# Reading a minibinder interface, mutation by mutation

The starting design is a 94-residue minibinder against a bacterial Ldh family oxidoreductase.

Target: MNRPPEESTLIAARDLRAFAAAALTAAGLRPDHAEQLGELLTNGDLRGVRSHGVRQLGSYCPSLRDGQLNPNPELAVLKDTDNAVLVGGDGGLGYAPMMEATERAIPKARERGVAVAASCQHGHYGSAGHYVRRALQDGCCAFSVQGHTLRFGEPNPNPDQRPASATWGNPPICFGMPGADEPPFILDAACCILGGEDIEHADHLQQLIPAAFFKSMGYTAVSSIFGGAFAGTDSAAAAALAAKWPGGSHGGGLTVIMDLGLFANPDTVRKNNDIMVRGVRQTMKPVIGYEEATLPGTPEYRNEETRSRDGIPLGSEEVDILRNVAGEFKVDLPTALRV

Starting binder: SAGDEPTPEEEELLKQLEKDAQDDNFPAAIQKLKDALKKDLAKNTLREMIKIIIQSLFSIDILKDESSKLVKLAIEVLEKARANYGPEVTKDIW

Computed backbone of the complex, before any changes:
């Protein structure tokens, strides 16, 4: 349940956010996208999702500087209908185009009941939870998946995308439902047991645990097809972008947004979600070392409350990454992280 | 069923592994799995170890290096289960 590392350095969320935005700006990312991404990465650390937090600066900052990703993308609305929005990412990271599409689709869902946000022509979009949580803020429920090029057996032209896009990967999936008085239900997960760098083990695992293997492959296909193929991520336009922005060409995302009042009164739906969240807490045995059992989303909600108040605990590995980024990109290290 | 069930020591191991996985403490889980594989393990202990590894591989917070180590350990657990209890022992695991 996202416990802090044993040895940690505390940093205030505002200081971490400001550092992340400054580092991304120094790496060449347009300032408005740097501010947005700095916030989204810091929110990951606030929630205890370390793998999708500020440690990503260690790979994103060099990729932006070195031309793997477009640091100054011009987002394009490629489709805009009553129930759908498609935003092109112009070879940058996937966070901005997927969030733009999500924000544009929310009022459509509120007016029409359901809307679908999609993005294409970008790099990785981070945690699927970013877009789901955004929809939950405005009276909706949602789910989101990220996809990539559906090319079996072919090398990805960008090594940074190979594990995520070639044949196998670990694409994110998220489902969210808001509560009334209880934390929201947020299931934010990886879709596959086998990352792309471990593809050599696929035949062996298929023989040893075929049921788990095929179920896992099926979830990967859901993410890749709905988050990638459906948005047209493998296209002539994507191929043209790959020549210029190798890390930012074949990524895609999908967020389905539903008005909370689609079937029943929104207040009733929120209270019904509370019954599920509370029911797990009241009827299931807690894991050793915890006071209560929780549904997905509760630990992250509580981490965010605690860490917003008390600071974010960074492990030594995260601190080292941030120090290296600060040195390489000539950004002031926050006082809390200085020896 | 009698020879298939975890010993009390193995039940405690499984509780600790489940806690590690739920905490996203994959380094601790990896070390416990490595140590456990040096011993003979009951059929149902090996089955539960595989379920915990598979569940952990779906974690959004797992690091690439941790994921690769757990995949290799899953293969070791599966091969031990196959060798000791036959090829059908883990085929129904989801």
């Amino acid at each position: 349940m996202n416990r802090p590392p044993e040895e940690s350095t505390l940093i205030a969320a505002r200081d971490l956010r400001a550092f992340a935005a400054a580092a991304l700006t120094a790496a060449g990312l347009r300032p408005d996208h740097a501010e947005q991404l700095g916030e989204l990465l810091t929110n990951g650390d606030l929630r205890g999702v370390r793998s999708h937090g500020v440690r990503q600066l260690g790979s994103y900052c060099p990729s932006l500087r070195d031309g793997q990703l477009n640091p100054n993308p011009e987002l394009a609305v490629l489709k805009d209908t009553d129930n759908a929005v498609l935003v092109g990412g112009d070879g940058g990271l996937g966070y901005a185009p997927m969030m733009e599409a999500t924000e544009r689709a929310i009022p459509k869902a509120r007016e029409r009941g359901v809307a679908v946000a999609a993005s294409c022509q970008h790099g990785h979009y981070g945690s699927a939870g970013h877009y789901v949580r955004r929809a939950l803020q405005d009276g909706c429920c949602a789910f989101s998946v990220q996809g990539h090029t559906l090319r079996f057996g072919e090398p990805n032209p960008n090594p940074d995308q190979r594990p995520a896009s070639a044949t196998w990967g670990n694409p994110p999936i998220c489902f969210g439902m808001p509560g009334a008085d209880e934390p929201p239900f947020i299931l934010d997960a990886a879709c596959c047991i086998l990352g792309g760098e471990d593809i050599e083990h696929a035949d062996h695992l298929q023989q040893l645990i075929p049921a788990a293997f095929f179920k896992s492959m099926g979830y990967t296909a859901v993410s890749s097809i709905f988050g990638g193929a459906f948005a047209g991520t493998d296209s002539a336009a994507a191929a043209a972008l790959a020549a210029k922005w190798p890390g930012g060409s074949h990524g895609g995302g999908l967020t389905v947004i539903m008005d909370l009042g689609l079937f029943a009164n929104p207040d009733t739906v929120r209270k019904n979600n509370d019954i599920m969240v509370r029911g797990v807490r009241q009827t299931m045995k807690p894991v050793i070392g915890y006071e209560e059992a929780t549904l997905p989303g509760t630990p992250e909600y509580r981490n965010e409350e605690t860490r917003s108040r008390d600071g974010i605990p960074l492990g030594s590995e995260e601190v080292d990454i941030l120090r290296n980024v600060a040195g390489e990109f000539k950004v002031d290290l926050p006082t809390a992280l200085r020896v | 069923s009698a020879g298939d069930e975890p010993t009390p020591e193995e039940e405690e191991l499984l509780k600790q592994l489940e806690k590690d996985a739920q905490d996203d403490n994959f380094p601790a889980a990896i070390q416990k799995l490595k140590d456990a594989l040096k011993k003979d393990l009951a059929k149902n202990t090996l089955r539960e170890m595989i379920k915990i590894i598979i569940q952990s591989l779906f974690s959004i917070d797992i690091l690439k290096d941790e994921s690769s180590k757990l995949v290799k350990l899953a293969i070791e657990v599966l091969e031990k289960a196959r060798a000791n209890y036959g090829p059908e022992v883990t085929k129904d695991i989801w």

The binder's helix 1 meets the target's N-terminus and its loop around Y290. F58 in helix 3 lies along target A190–I193, and the following loop sets I60 against target V49 and H52. Helix 4 follows the target helix bearing H201 and L208, while the tail rests W94 on target A211 and K215.

All structures and outcomes here come from computation, not from measurement.

## 1. Q22Y/D61N

Problem: What does Q22Y/D61N do in helix 1 and the loop after helix 3?

Solution: Predicted binding is improved. The larger Y22 reaches target Y290 and hydrogen-bonds to T294, while neutral N61 adds hydrogen bonds to target N2 and the G48 backbone. Either mutation could be responsible. This mutant becomes the incumbent, the best design so far and the base for further changes.

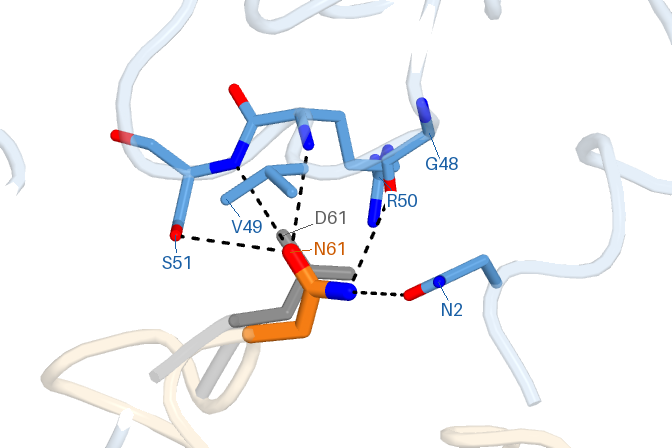
D61N near target N2, G48 and S51, with the old side chain gray, the new one orange and the target blue. The close-ups each come from a single predicted structure, whose polar contacts are dashed; the description keeps to bonds found in a majority of the models.

## 2. I75T/W94L

Problem: How does I75T/W94L, in helix 4 and the tail, fare?

Solution: It is predicted to destabilize the complex severely. I75 touched target H201 and L205, and W94 covered target A211 and K215. Lost hydrophobic surface is a plausible cause, but the mutant cannot be placed reliably.

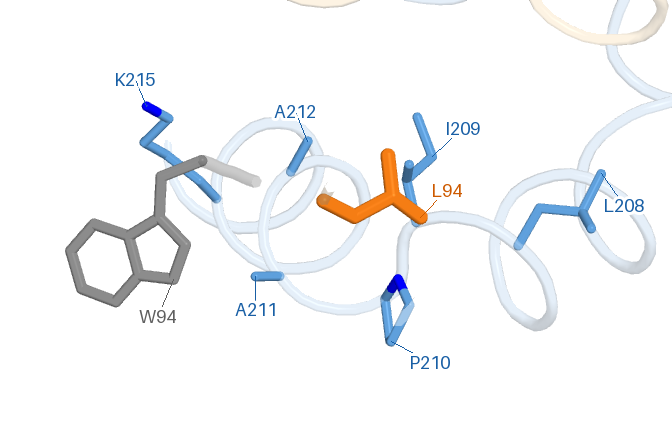
W94L overlaid on the earlier design's pose, beside target A211 and K215.

## 3. L63D

Problem: What follows from L63D, in the loop before helix 4?

Solution: Predicted binding is reduced. Leucine lay against target S51 and R55. Aspartate gives up that packing and sits near target E317, where the negative charges probably repel.

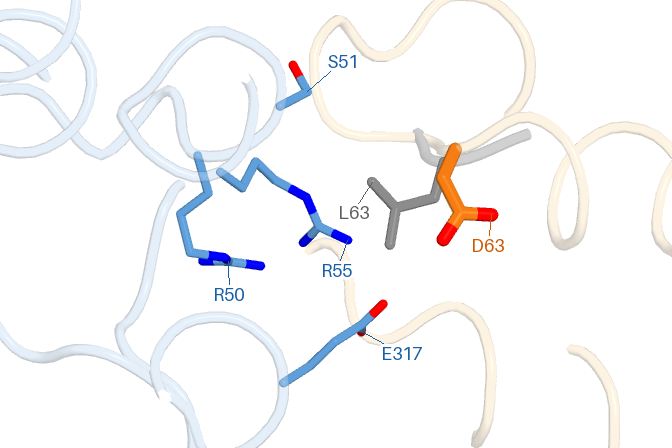
L63D with target S51, R55 and E317.

## 4. L78A

Problem: How does helix 4 respond to L78A?

Solution: The mutation is expected to help greatly and joins the incumbent. Alanine still touches target L208 but no longer I209. Meanwhile, binder I54, F58 and K64 gain contacts with target A212, S216 and E197, respectively, suggesting that a smaller side chain lets the binder settle closer.

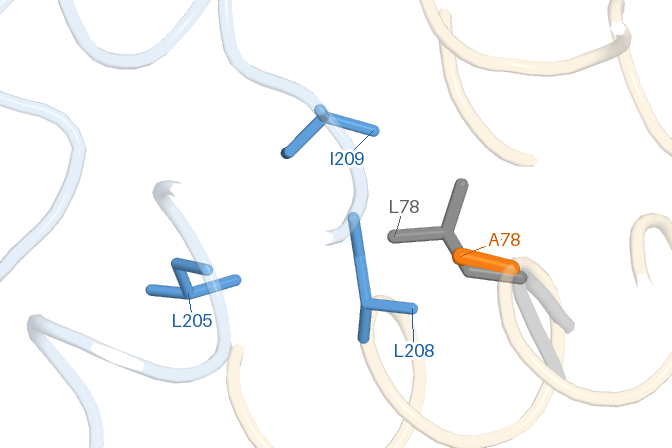
L78A with target L205, L208 and I209.

## 5. D92F

Problem: What does D92F do in the tail?

Solution: Predicted binding is essentially unchanged, so D92 stays. Both side chains only graze target A211, leaving the ring little apparent surface to bury.

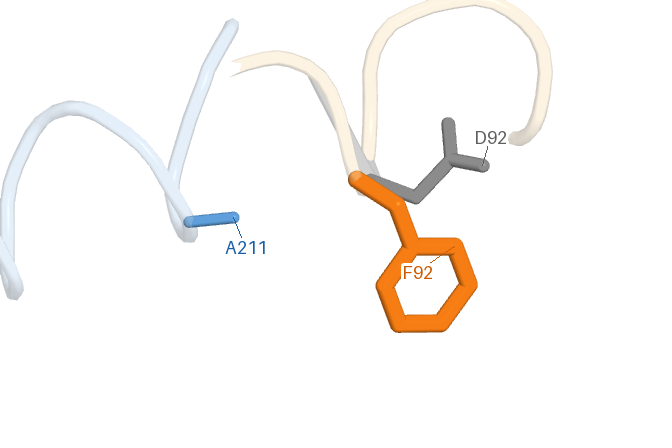
D92F beside target A211.

## 6. F58W/I93F

Problem: What happens with F58W/I93F, in helix 3 and the tail?

Solution: The predicted effect is strongly negative. Both positions keep their backbone hydrogen bonds, but W58 loses phenylalanine's contacts with target C192 and Y219, and binder K91 loses its backbone bond to target A211. Either bulkier residue may disturb the fit.

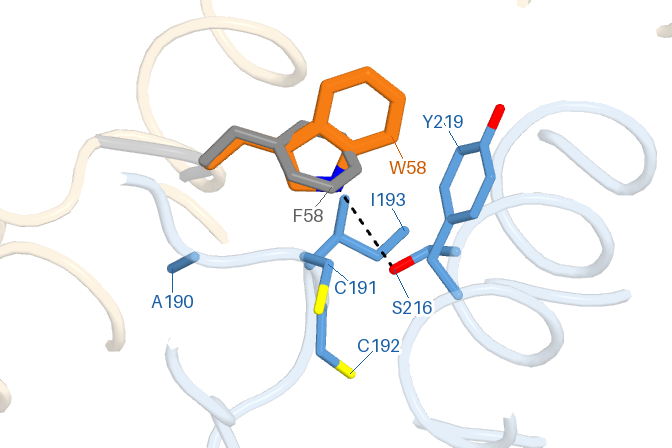
F58W with target A190, C192 and Y219.

## 7. I60Y

Problem: How does I60Y affect the loop after helix 3?

Solution: The predicted effect is about neutral, and I60 stays. Tyrosine preserves isoleucine's contacts, reaches target S127 and hydrogen-bonds to H52. Losses elsewhere, including binder D23's salt bridge to target R3, may offset those gains.

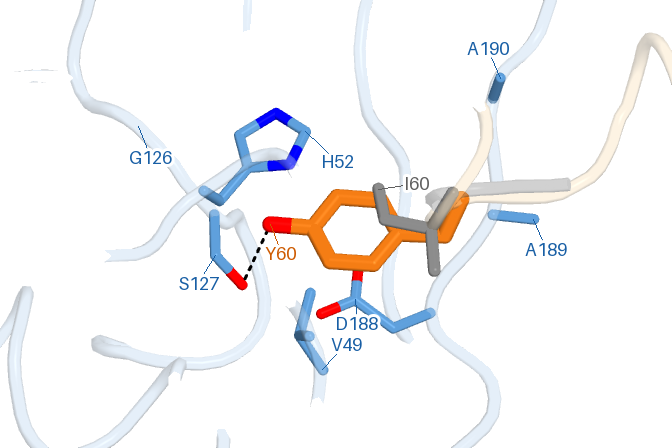
I60Y among target V49, H52, S127 and D188.

## 8. V71Q/I75L

Problem: What comes of V71Q/I75L in helix 4?

Solution: Predicted binding is sharply reduced. Both positions leave target H201, and L75 trades target L205 and L208 for H204. Polar Q71 bonds to the target G196 backbone, apparently a poor substitute for close nonpolar packing.

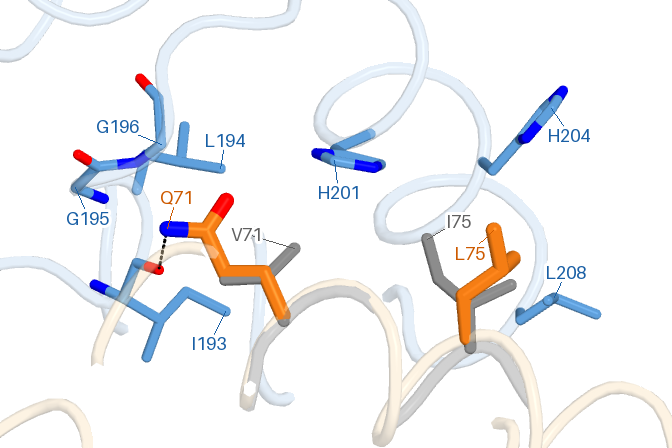
V71Q/I75L with target G196, H201, H204 and L208.

## 9. Y22F/T90V

Problem: What about Y22F/T90V, in helix 1 and the tail?

Solution: The pair is expected to hurt. Each mutation removes a hydroxyl and its hydrogen bond: Y22's to target T294, and T90's to the target L208 backbone. F22 retains the ring's packing and V90 touches target I209, so either missing bond could explain the cost.

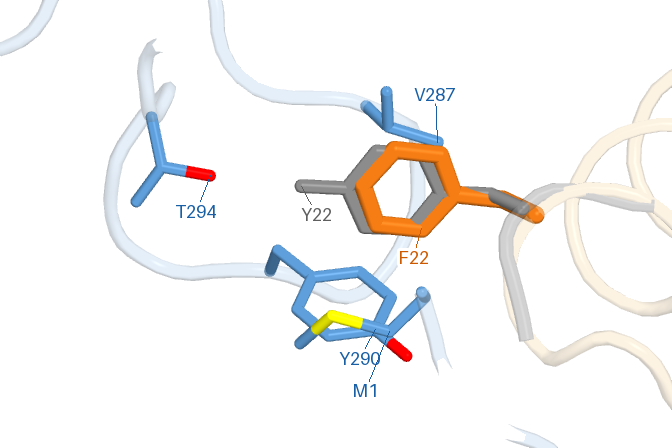
Y22F with target M1, Y290 and T294.

## 10. A78M

Problem: How does A78M fare in helix 4?

Solution: It is predicted to destabilize the complex greatly. Methionine reaches beyond target L208 to L205 and I209, yet binder I54 and K91 lose their holds on target A212 and A211. Like the original leucine, it probably props the surfaces apart.

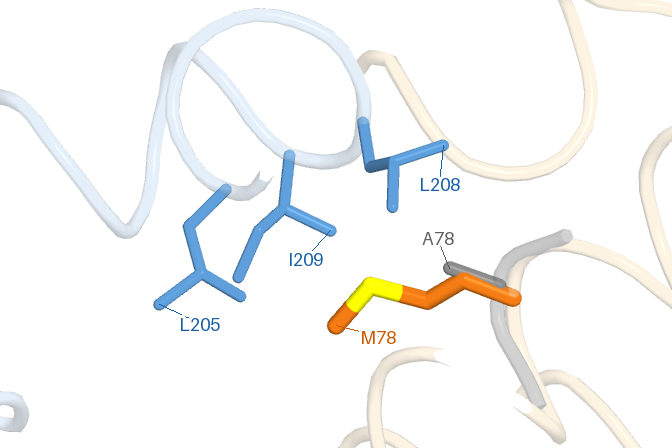
A78M against target L205, L208 and I209.

## 11. I54K

Problem: What does I54K do in helix 3?

Solution: The predicted effect is strongly negative. Isoleucine nestled against target I209 and A212, a nonpolar patch where burying a charge is likely costly. With no dependable model of the bound mutant, that remains an inference.

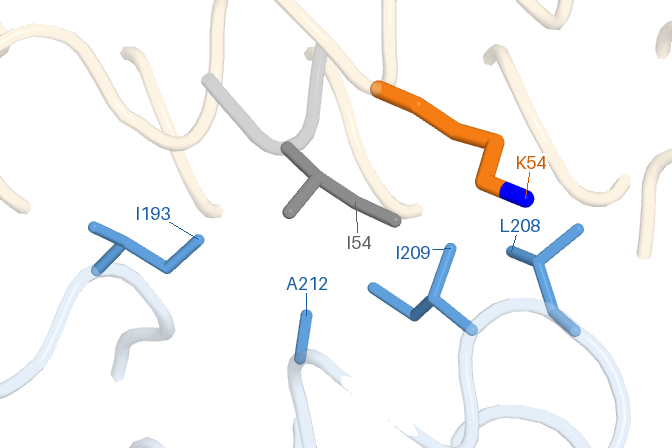
I54K with target I193, I209 and A212.

## 12. D23S/I75L

Problem: What follows from D23S/I75L, in helices 1 and 4?

Solution: Predicted binding is reduced. Short, neutral serine forfeits aspartate's salt bridge to target R3 and hydrogen bond to Y290. L75 again loses target L208, and binder V71 slips off target L194. Either mutation may contribute.

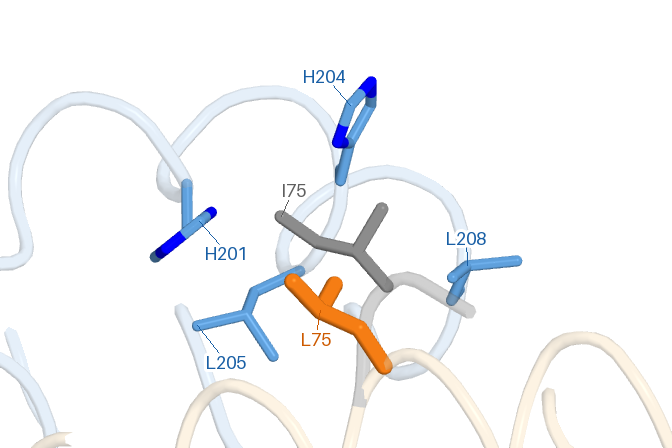
I75L among target H201, H204, L205 and L208.

## 13. S67R/R82Q

Problem: How does helix 4 respond to S67R/R82Q?

Solution: The pair is predicted to stabilize the complex, and both mutations enter the incumbent. S67 hardly reached the target, whereas the long, positive R67 forms a salt bridge with target E197. Q82 largely lets go of target L208. The bridge is an appealing explanation, but neither mutation is tested alone.

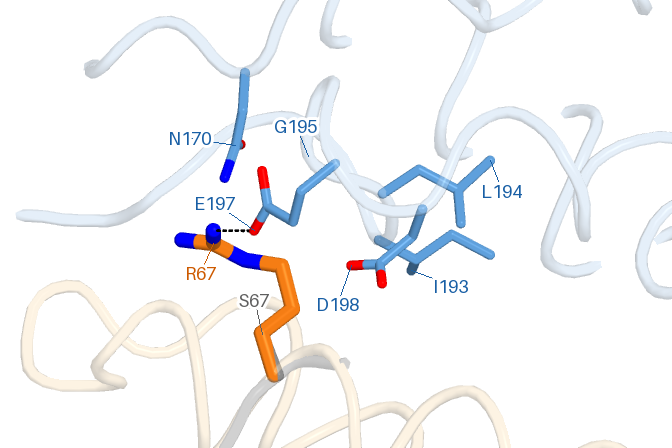
S67R near target N170, E197 and D198.

## 14. F58W/V71H

Problem: What happens with F58W/V71H, in helices 3 and 4?

Solution: This mutant is expected to hurt badly. W58 loses the backbone bond to target A190 and the packing against C191 and C192. H71 keeps valine's partners and adds target L205. Tryptophan again looks like a poor fit, though histidine may share the blame.

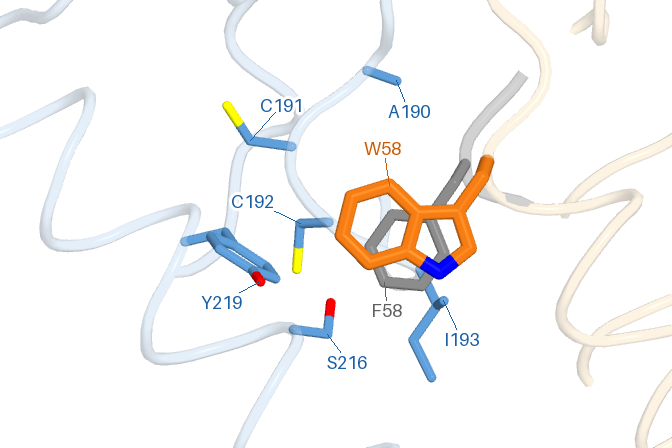
F58W beside target A190, C191, C192 and I193.

## 15. Y22Q/T90F

Problem: What comes of Y22Q/T90F, in helix 1 and the tail?

Solution: Predicted binding is greatly reduced. Q22 lacks tyrosine's bonds to target M1 and T294, and F90 cannot replace threonine's bond to target L208. Binder K91 and I93 also lose backbone bonds to target A211 and A212, suggesting a dislodged tail.

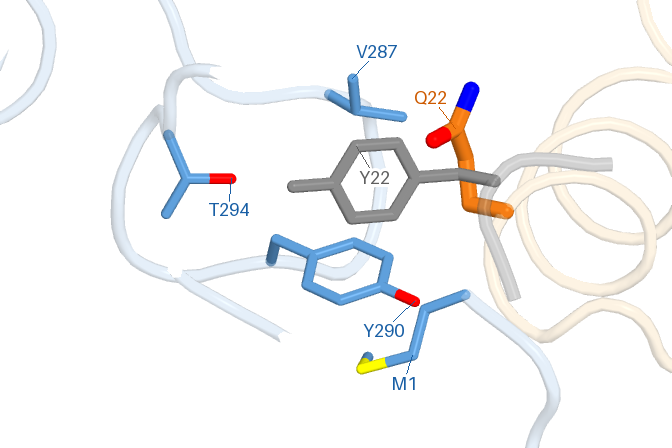
Y22Q with target M1, V287, Y290 and T294.

## 16. K64L/Q82R

Problem: How does K64L/Q82R fare in helix 4?

Solution: The predicted effect is negative. R82 regains target L208, but L64 only brushes target E197, where lysine had packed, and binder R67 loses its salt bridge there. This acidic site may prefer positive neighbors, although the two mutations' effects cannot be separated.

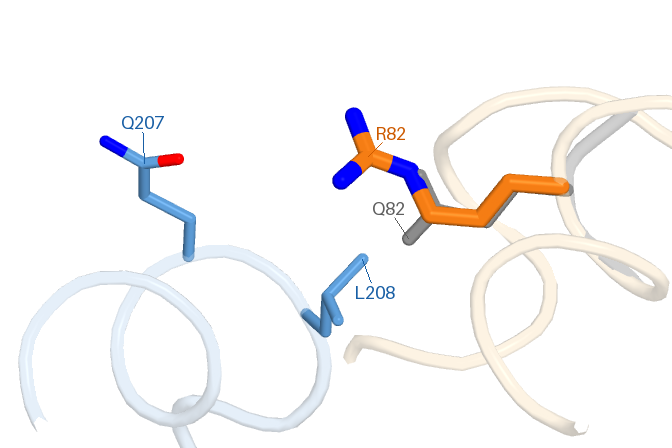
Q82R beside target Q207 and L208.

## 17. I60M

Problem: What does I60M do in the loop after helix 3?

Solution: Predicted binding is about the same, so the incumbent stands. Methionine exchanges target V49 for P172 and keeps the backbone bonds to target S51 and H52. As with tyrosine, the site seems to accept another hydrophobic shape.

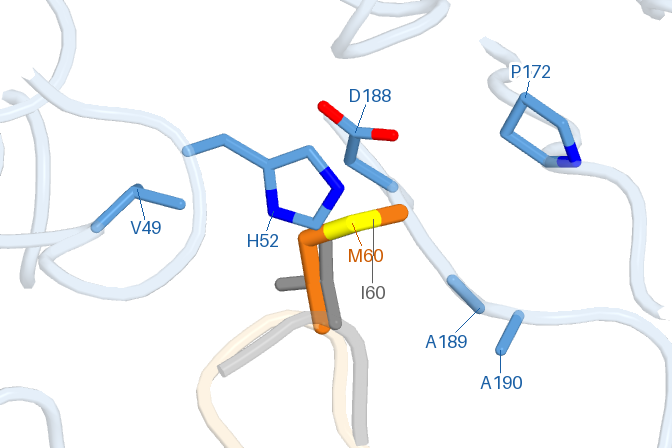
I60M among target V49, H52 and P172.

## What this target wants

The best design overall carries Q22Y/D61N/S67R/L78A/R82Q, and its predicted binding is greatly improved over the start.

Final binder: SAGDEPTPEEEELLKQLEKDAYDDNFPAAIQKLKDALKKDLAKNTLREMIKIIIQSLFSINILKDERSKLVKLAIEVAEKAQANYGPEVTKDIW

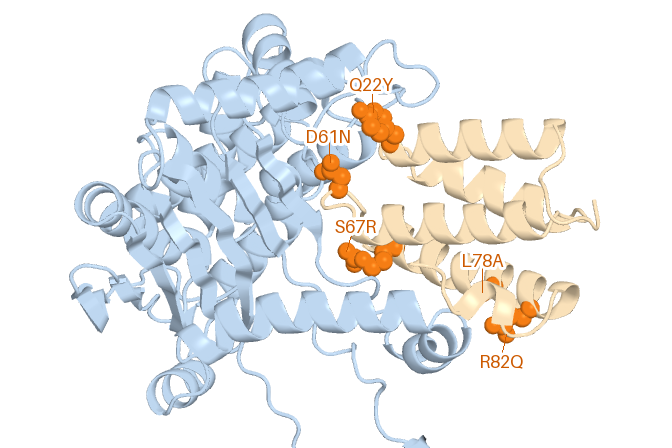
The final complex, with the target pale blue, the binder pale orange and side chains that differ from the start as orange spheres.

The predictions favor a snug hydrophobic center on the binder: nonpolar I54, phenylalanine at 58, and branched V71 and I75. The clearest single lesson is to keep 78 small, since alanine far outranks both leucine and methionine. Position 60 is more forgiving, accepting isoleucine, tyrosine or methionine.

Around that center, the preferences rest on paired mutations and are less certain. They point to hydroxyls at binder 22 and 90, aspartate at 23, asparagine at 61, tryptophan at 94, and positive side chains at 64 and 67 facing target E197.

The predictions argue against lysine at binder 54, aspartate at 63, bulk at 78 and, more tentatively, tryptophan at 58. A side chain that touches more of the target can still lower predicted binding if its neighbors lose their grip.